Nanobody designs against a Cardiobacterium ArsC family protein

The starting design is a 123-residue nanobody that lays its CDR3 along a strand of the target, an ArsC family protein from Cardiobacterium, with side chains reaching onto a neighbouring helix. All structures and binding effects here are computed, and only experiments could confirm them.

Target: MKLYGIPTCDSVRKARRILDQRGAHYQYIDLRQNPPDDALLRDWFARFGSALVNKRSTTYREHKAAVLAAEAAGDDALIALLHKYPTLIKRPVISRDDDVWLGLNVPPLQSP

Starting design: EVQLVESGGGVVQPGGSLRLSCAASGFGKKPLYMYWYRQAAGIERELIASILGNYRITYVDSVKGRFTISRDNSENTMYLQMNSLRAEDTGLYYCTAIEAHYGRTGMGSRRYWGQGTLVTVSS

Numbering is sequential along each chain, not by an antibody scheme, and residues are the binder's unless marked as the target's. M107, S109 and R111 form backbone hydrogen bonds with target L102, V100 and D98, respectively, as paired strands do. R110 and R111 make salt bridges to target D99 and D43. Outside CDR3, Y33 rests on target A46, R56 pairs with target D75 and D76, and framework W113 hydrogen-bonds to target D98.

1. Y33->R/G108->L/S109->Y. Y33 in CDR1 covers target A46, G108 grazes target F48, V100 and W101, and S109 lies against target R47 and F48, hydrogen-bonding to target R47 and V100. With this mutant, interaction with the target is predicted to be strongly disfavoured. No reliable binding arrangement emerges. Bulky side chains at 108 and 109 may push the paired strands apart, though the changes cannot be judged separately.

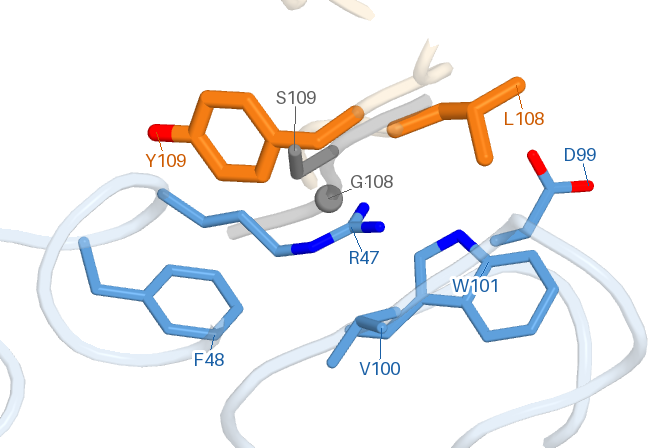
S109->Y and G108->L near target R47, F48 and V100, with old side chains gray, new ones orange and target residues blue. Each close-up shows one of several predicted models, with close polar atoms joined by dashes; the discussion ignores those that don't recur across predictions.

2. A100->L/S109->G/R110->K. In CDR3, A100 brushes target R47, S109 links the target's helix and strand, and R110 pairs with target D99. Predicted affinity declines steeply from that of the starting design, and the binder's placement is uncertain. Glycine removes the serine hydroxyl and loosens the backbone, while lysine keeps arginine's charge without its broad hydrogen-bonding group. Either could contribute, as could the leucine.

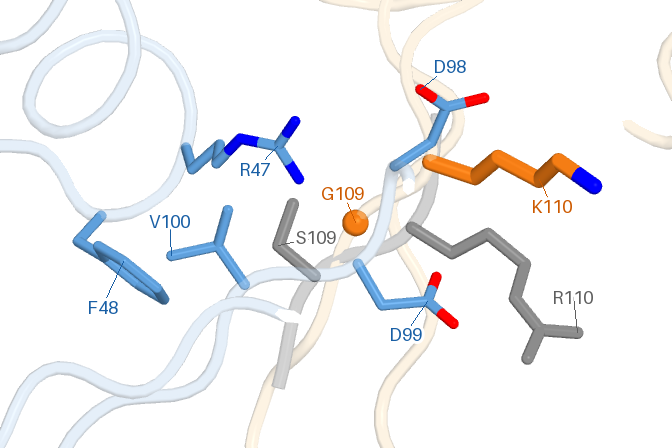
S109->G and R110->K beside target R47, D99 and V100.

3. Y35->A/A100->L/R110->K. Y35 in CDR1 and A100 make glancing contact with target A46 and R47, respectively, and R110 holds target D99. The predicted outcome is a large loss of affinity, with no dependable model of the complex. Keeping S109 is therefore not enough to preserve the interface, although which change does the damage is unclear.

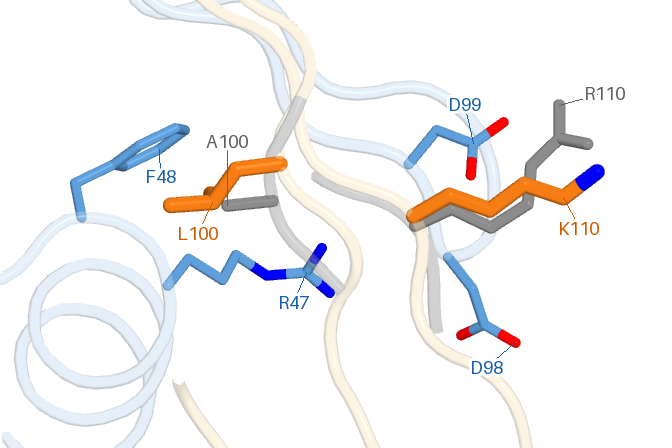
R110->K and A100->L with target R47, F48, D98 and D99.

4. T105->G. This CDR3 threonine sits loosely by target L102, G103 and N105, where the target's strand runs into a loop. Given glycine here, the binder will likely bind the target better. G105 makes a backbone-to-backbone hydrogen bond with target N105, and the backbone of R104 also bonds to that residue. Glycine's flexibility probably lets CDR3 turn closer to the target. The change is carried forward.

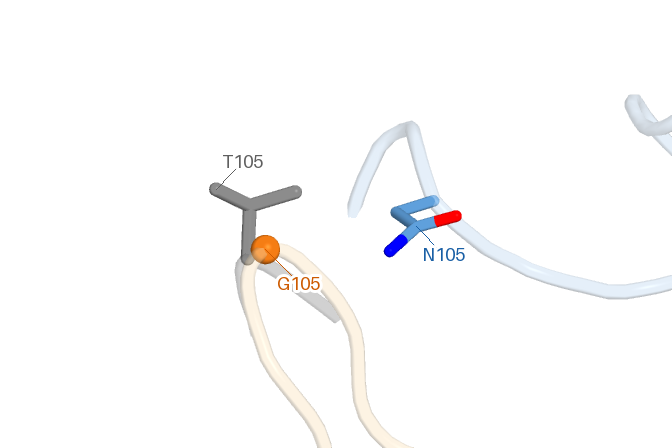
T105->G next to target N105.

5. G105->F/S109->T/R110->L. G105 bonds to target N105, S109 to target R47 and V100, and R110 to target D99. Compared with the best design so far, this mutant shows a severe loss of predicted affinity. Its contacts cannot be assigned with confidence. Leucine cannot form the salt bridge, phenylalanine gives up glycine's flexibility, and threonine adds a branch beside the paired backbone, so several causes are plausible.

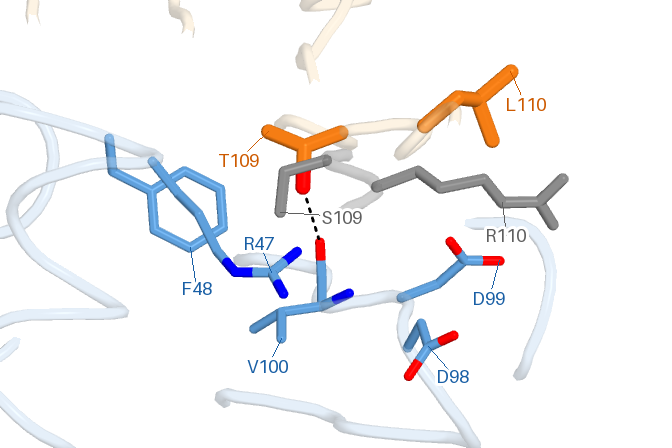
S109->T and R110->L near target R47, D99 and V100.

6. S109->E. The serine nestles against target R47 and F48 and hydrogen-bonds to target R47 and the backbone of target V100. Computed affinity is greatly decreased relative to the best design so far, and the binder finds no well-defined position. Glutamate might seem a natural partner for target R47, but it is probably too long for this space and cannot donate a hydrogen bond as the hydroxyl does.

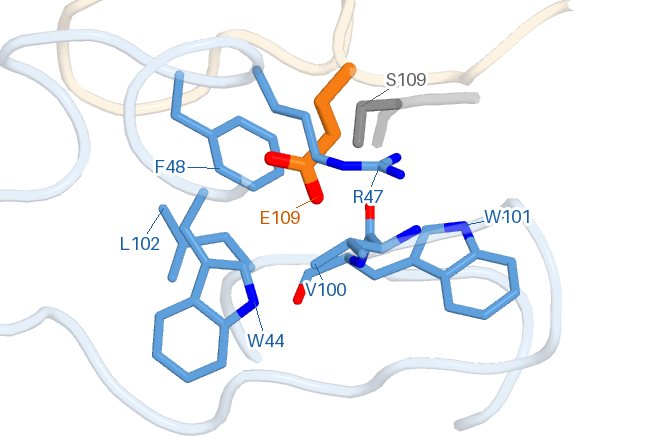
S109->E overlaid on the earlier design's pose, among target W44, R47, F48 and V100.

7. R104->H/S109->Q/R111->D. The R104 backbone bonds to target N105, S109 connects target R47 and V100, and R111 pairs with target D43 while lying near the positive target R47. With these changes, interaction is expected to be heavily disfavoured. No trustworthy complex results. Aspartate would relieve repulsion from target R47 but face the acidic target D43, and glutamine may be too large for the serine's place.

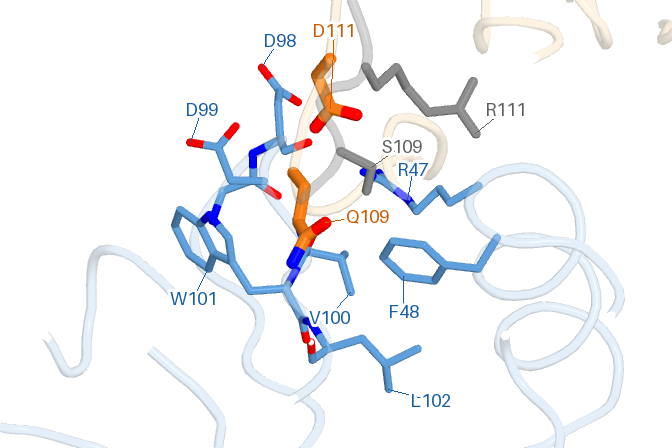
S109->Q and R111->D overlaid on the earlier design's pose, by target R47, D98 and V100.

8. M107->V/S109->R/R111->S. M107 lies across target F48, A51 and L102, S109 sits against target R47, and R111 forms the salt bridge to target D43. Modelled affinity falls far below that of the best design so far, leaving the binding geometry unresolved. Arginine at 109 would bring bulk and like charge up to target R47, while the shorter residues at 107 and 111 may lose their partners.

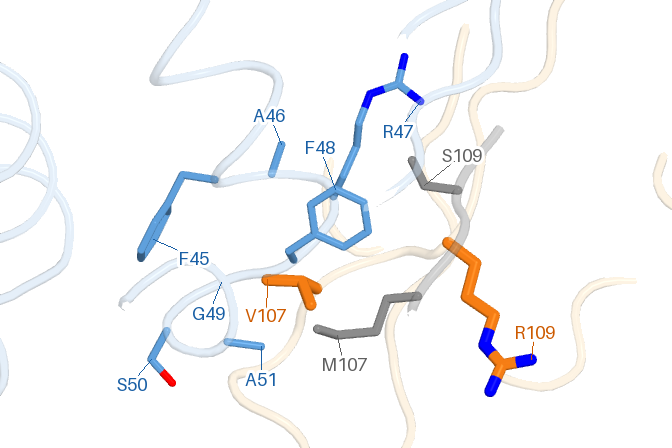
S109->R and M107->V overlaid on the earlier design's pose, by target R47, F48 and A51.

9. R110->Y. The arginine rests against target D99 and forms a salt bridge with it. The prediction is a large loss of affinity. Tyrosine still touches target D99 and adds packing and a hydrogen bond with target W101, but the salt bridge disappears, as does the backbone bond between R111 and target D98. The new aromatic contact apparently cannot make up for lost charge pairing and a frayed end to the paired strands.

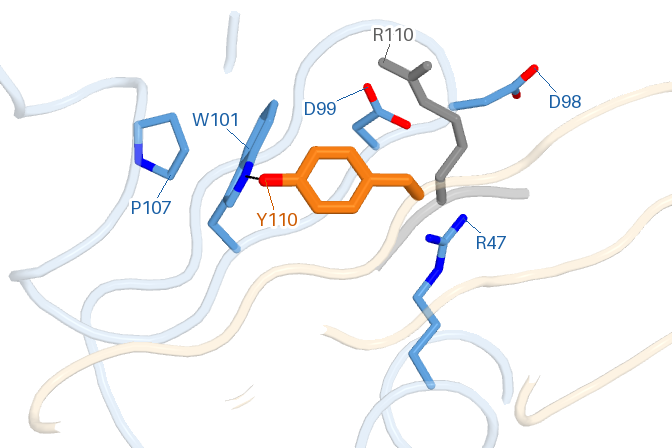
R110->Y with target D98, D99 and W101.

10. G103->L/R104->P/M107->I. In CDR3, G103 has no lasting contact with the target, R104 reaches target N105 through its backbone, and M107 covers target F48, A51 and L102. With these substitutions the binder is expected to bind better. L103 now meets target V106, P104 keeps the bond to target N105, and I107 retains target F48 and L102 along with the backbone pairing. G105 loses its bond to target N105, and S109 its packing against target F48. Added hydrophobic contact and a stiffer loop may outweigh those losses, but no single change can be credited. All three are carried forward.

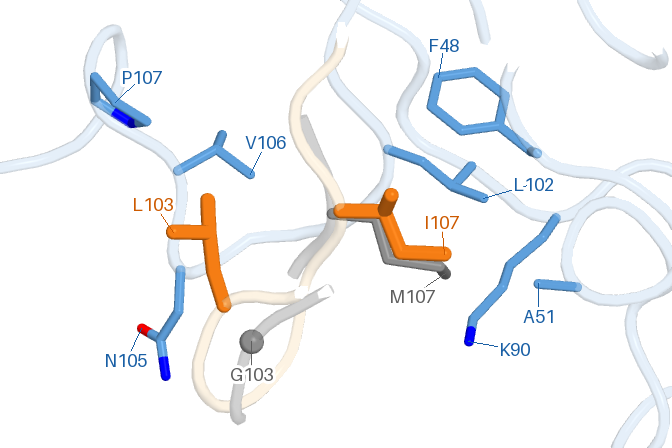
M107->I and G103->L among target F48, L102 and V106.

11. A100->T. The alanine only skims target R47. In comparison with the best design so far, the mutant shows essentially no change in predicted affinity. Threonine adds a hydrogen bond to the backbone of target R47, which perhaps just repays the cost of taking both groups away from water. Alanine is retained.

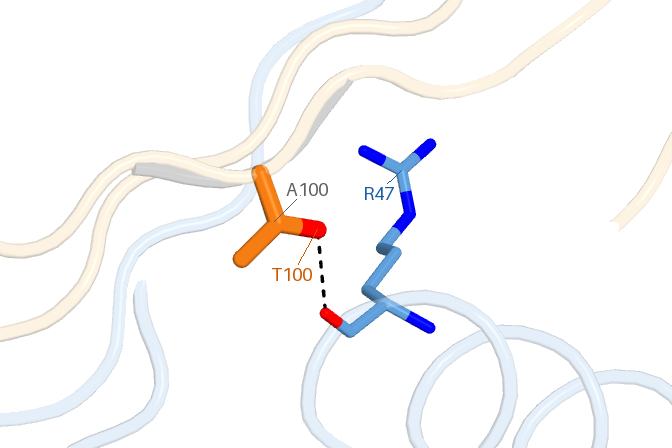
A100->T beside target R47.

12. I98->L/G105->S/S109->Q. I98 in CDR3 leans on target R47, G105 lies lightly along target L102 to N105, and S109 bonds to target R47 and V100. Computed affinity is sharply decreased, and no convincing docked arrangement appears. Crowding by glutamine at 109 would fit the glutamate result, though the other changes may add to the loss.

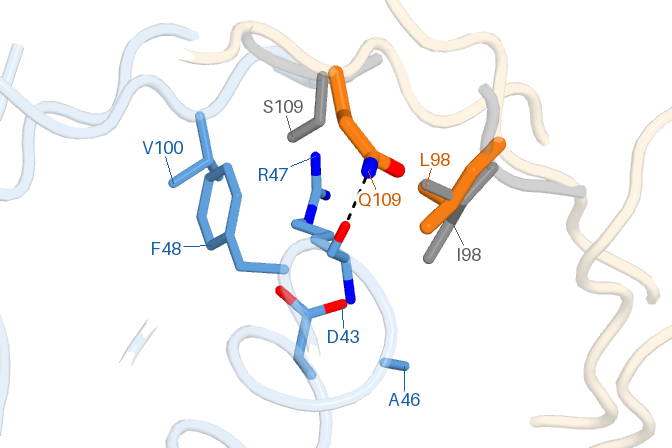
S109->Q and I98->L near target A46, R47 and V100.

13. I57->A. This CDR2 isoleucine makes no persistent contact with the target. With alanine in its place, interaction is predicted to be favoured over the best design so far. A57 makes no persistent contact either, so the contacts do not explain the gain. The change is carried forward.

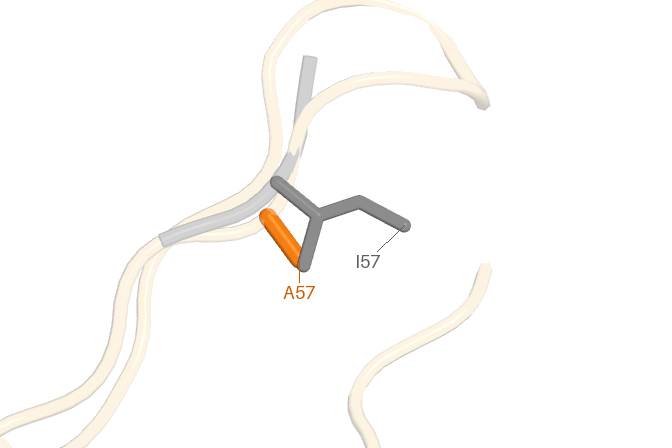
I57->A, with no target residue near enough to be drawn.

14. G108->A. The glycine, within the paired stretch of CDR3, is in faint contact with target V100 and W101. Predicted affinity shows no real departure from the best design so far. Alanine also grazes target P107. Elsewhere R56 gains a salt bridge to target D75, I98 a contact with target A46 and G105 a backbone bond to target L104, while L103 leaves target V106. A methyl group seems to fit, with the shifts roughly cancelling. Glycine stays.

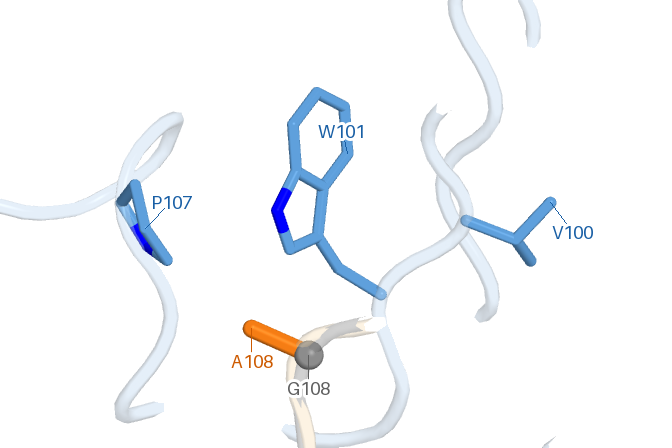
G108->A with target V100, W101 and P107.

15. Y35->F/S109->R/R110->D. Y35 brushes target A46, S109 bonds to target R47 and V100, and R110 pairs with target D99. The computed outcome is a major loss of affinity, without a credible bound structure. Repulsion is a reasonable suspect, since the original arrangement would put arginine beside target R47 and aspartate beside target D99.

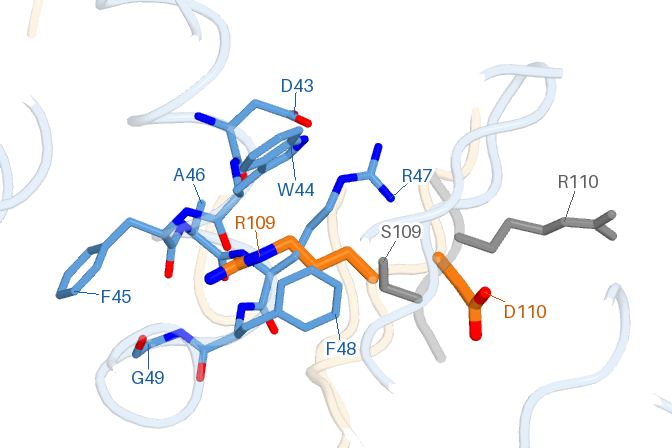
S109->R and R110->D overlaid on the earlier design's pose, by target D43, R47 and F48.

16. Y35->N. The tyrosine has only marginal contact with target A46. Given asparagine, the binder is expected to bind worse. N35 has no stable target contact, although framework L47 now meets target R42 and I98 meets target A46. The aromatic ring may support the binder's own surface, so that removing it alters how the binder sits. Tyrosine is kept.

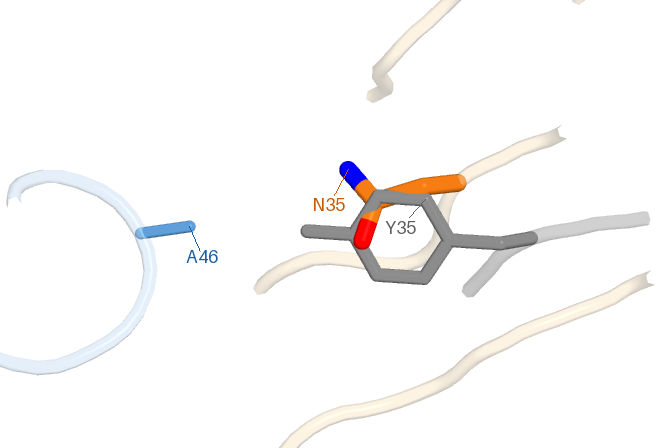
Y35->N near target A46.

17. P104->E/G106->W/S109->D. P104 bonds through its backbone to target N105, G106 skirts target L102, G103, N105 and V106, and S109 holds target R47 and V100. Against the best design so far, this mutant shows a steep loss of modelled affinity and cannot be placed reliably. Tryptophan may crowd the target's loop, and aspartate, though short, lacks serine's hydrogen-bond donor.

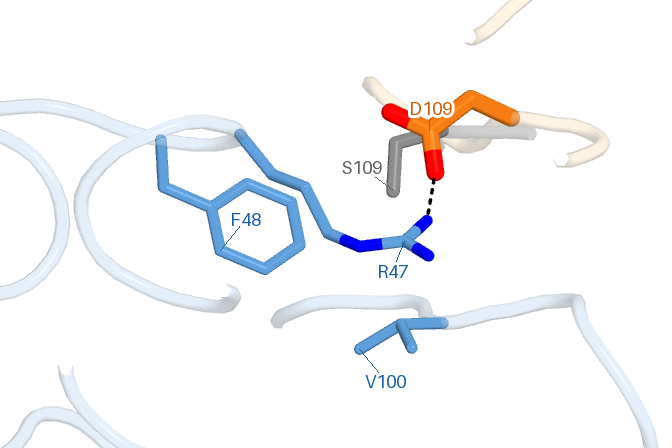
S109->D beside target R47, F48 and V100.

18. S109->W. The serine lies against target R47, with its hydroxyl bonding to that residue and to the backbone of target V100. Predicted affinity is drastically decreased, and no clear binding mode remains. The indole ring probably cannot fit where the target's helix and strand meet, and it removes the hydroxyl as well.

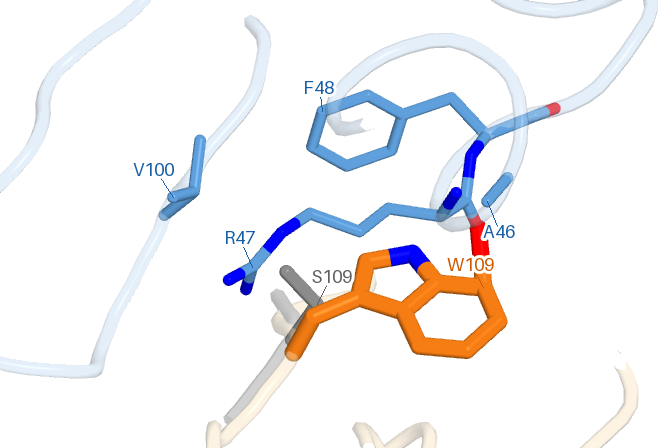
S109->W with target A46, R47, F48 and V100.

The best design overall carries I57->A/G103->L/R104->P/T105->G/M107->I. It is predicted to bind far better than the starting design, and its interface is modelled with confidence.

Final design: EVQLVESGGGVVQPGGSLRLSCAASGFGKKPLYMYWYRQAAGIERELIASILGNYRATYVDSVKGRFTISRDNSENTMYLQMNSLRAEDTGLYYCTAIEAHYLPGGIGSRRYWGQGTLVTVSS

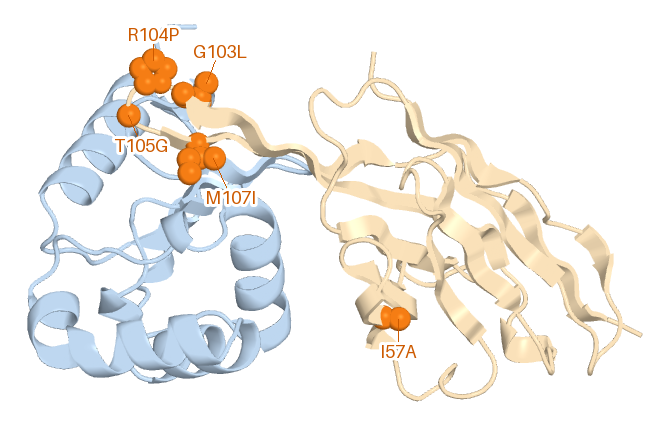
The whole final complex, with the target pale blue, the binder pale orange and side chains that differ from the start as orange spheres.

The predictions favour a CDR3 whose backbone at 107, 109 and 111 pairs with target L102, V100 and D98. Position 109 suits serine, apparently because it is small and can hydrogen-bond to both target R47 and V100. Glutamate or tryptophan alone is highly damaging there, and every combination that replaces the serine also fares badly. Arginine at 110 complements target D99, and arginine at 111 complements target D43, though 111 is never changed alone. Y33, I98 and W113 flank this core at target A46, R47 and D98.

Toward the target's loop, the predictions favour glycine at 105 and, as a set, leucine at 103, proline at 104 and isoleucine at 107, placing nonpolar side chains against target V106, F48 and L102. They also favour alanine at 57, for no evident reason at the interface, and keeping tyrosine at 35. They argue against bulk or charge at 109, against giving up the salt bridge at 110, and against adding side-chain contacts at the expense of backbone pairing.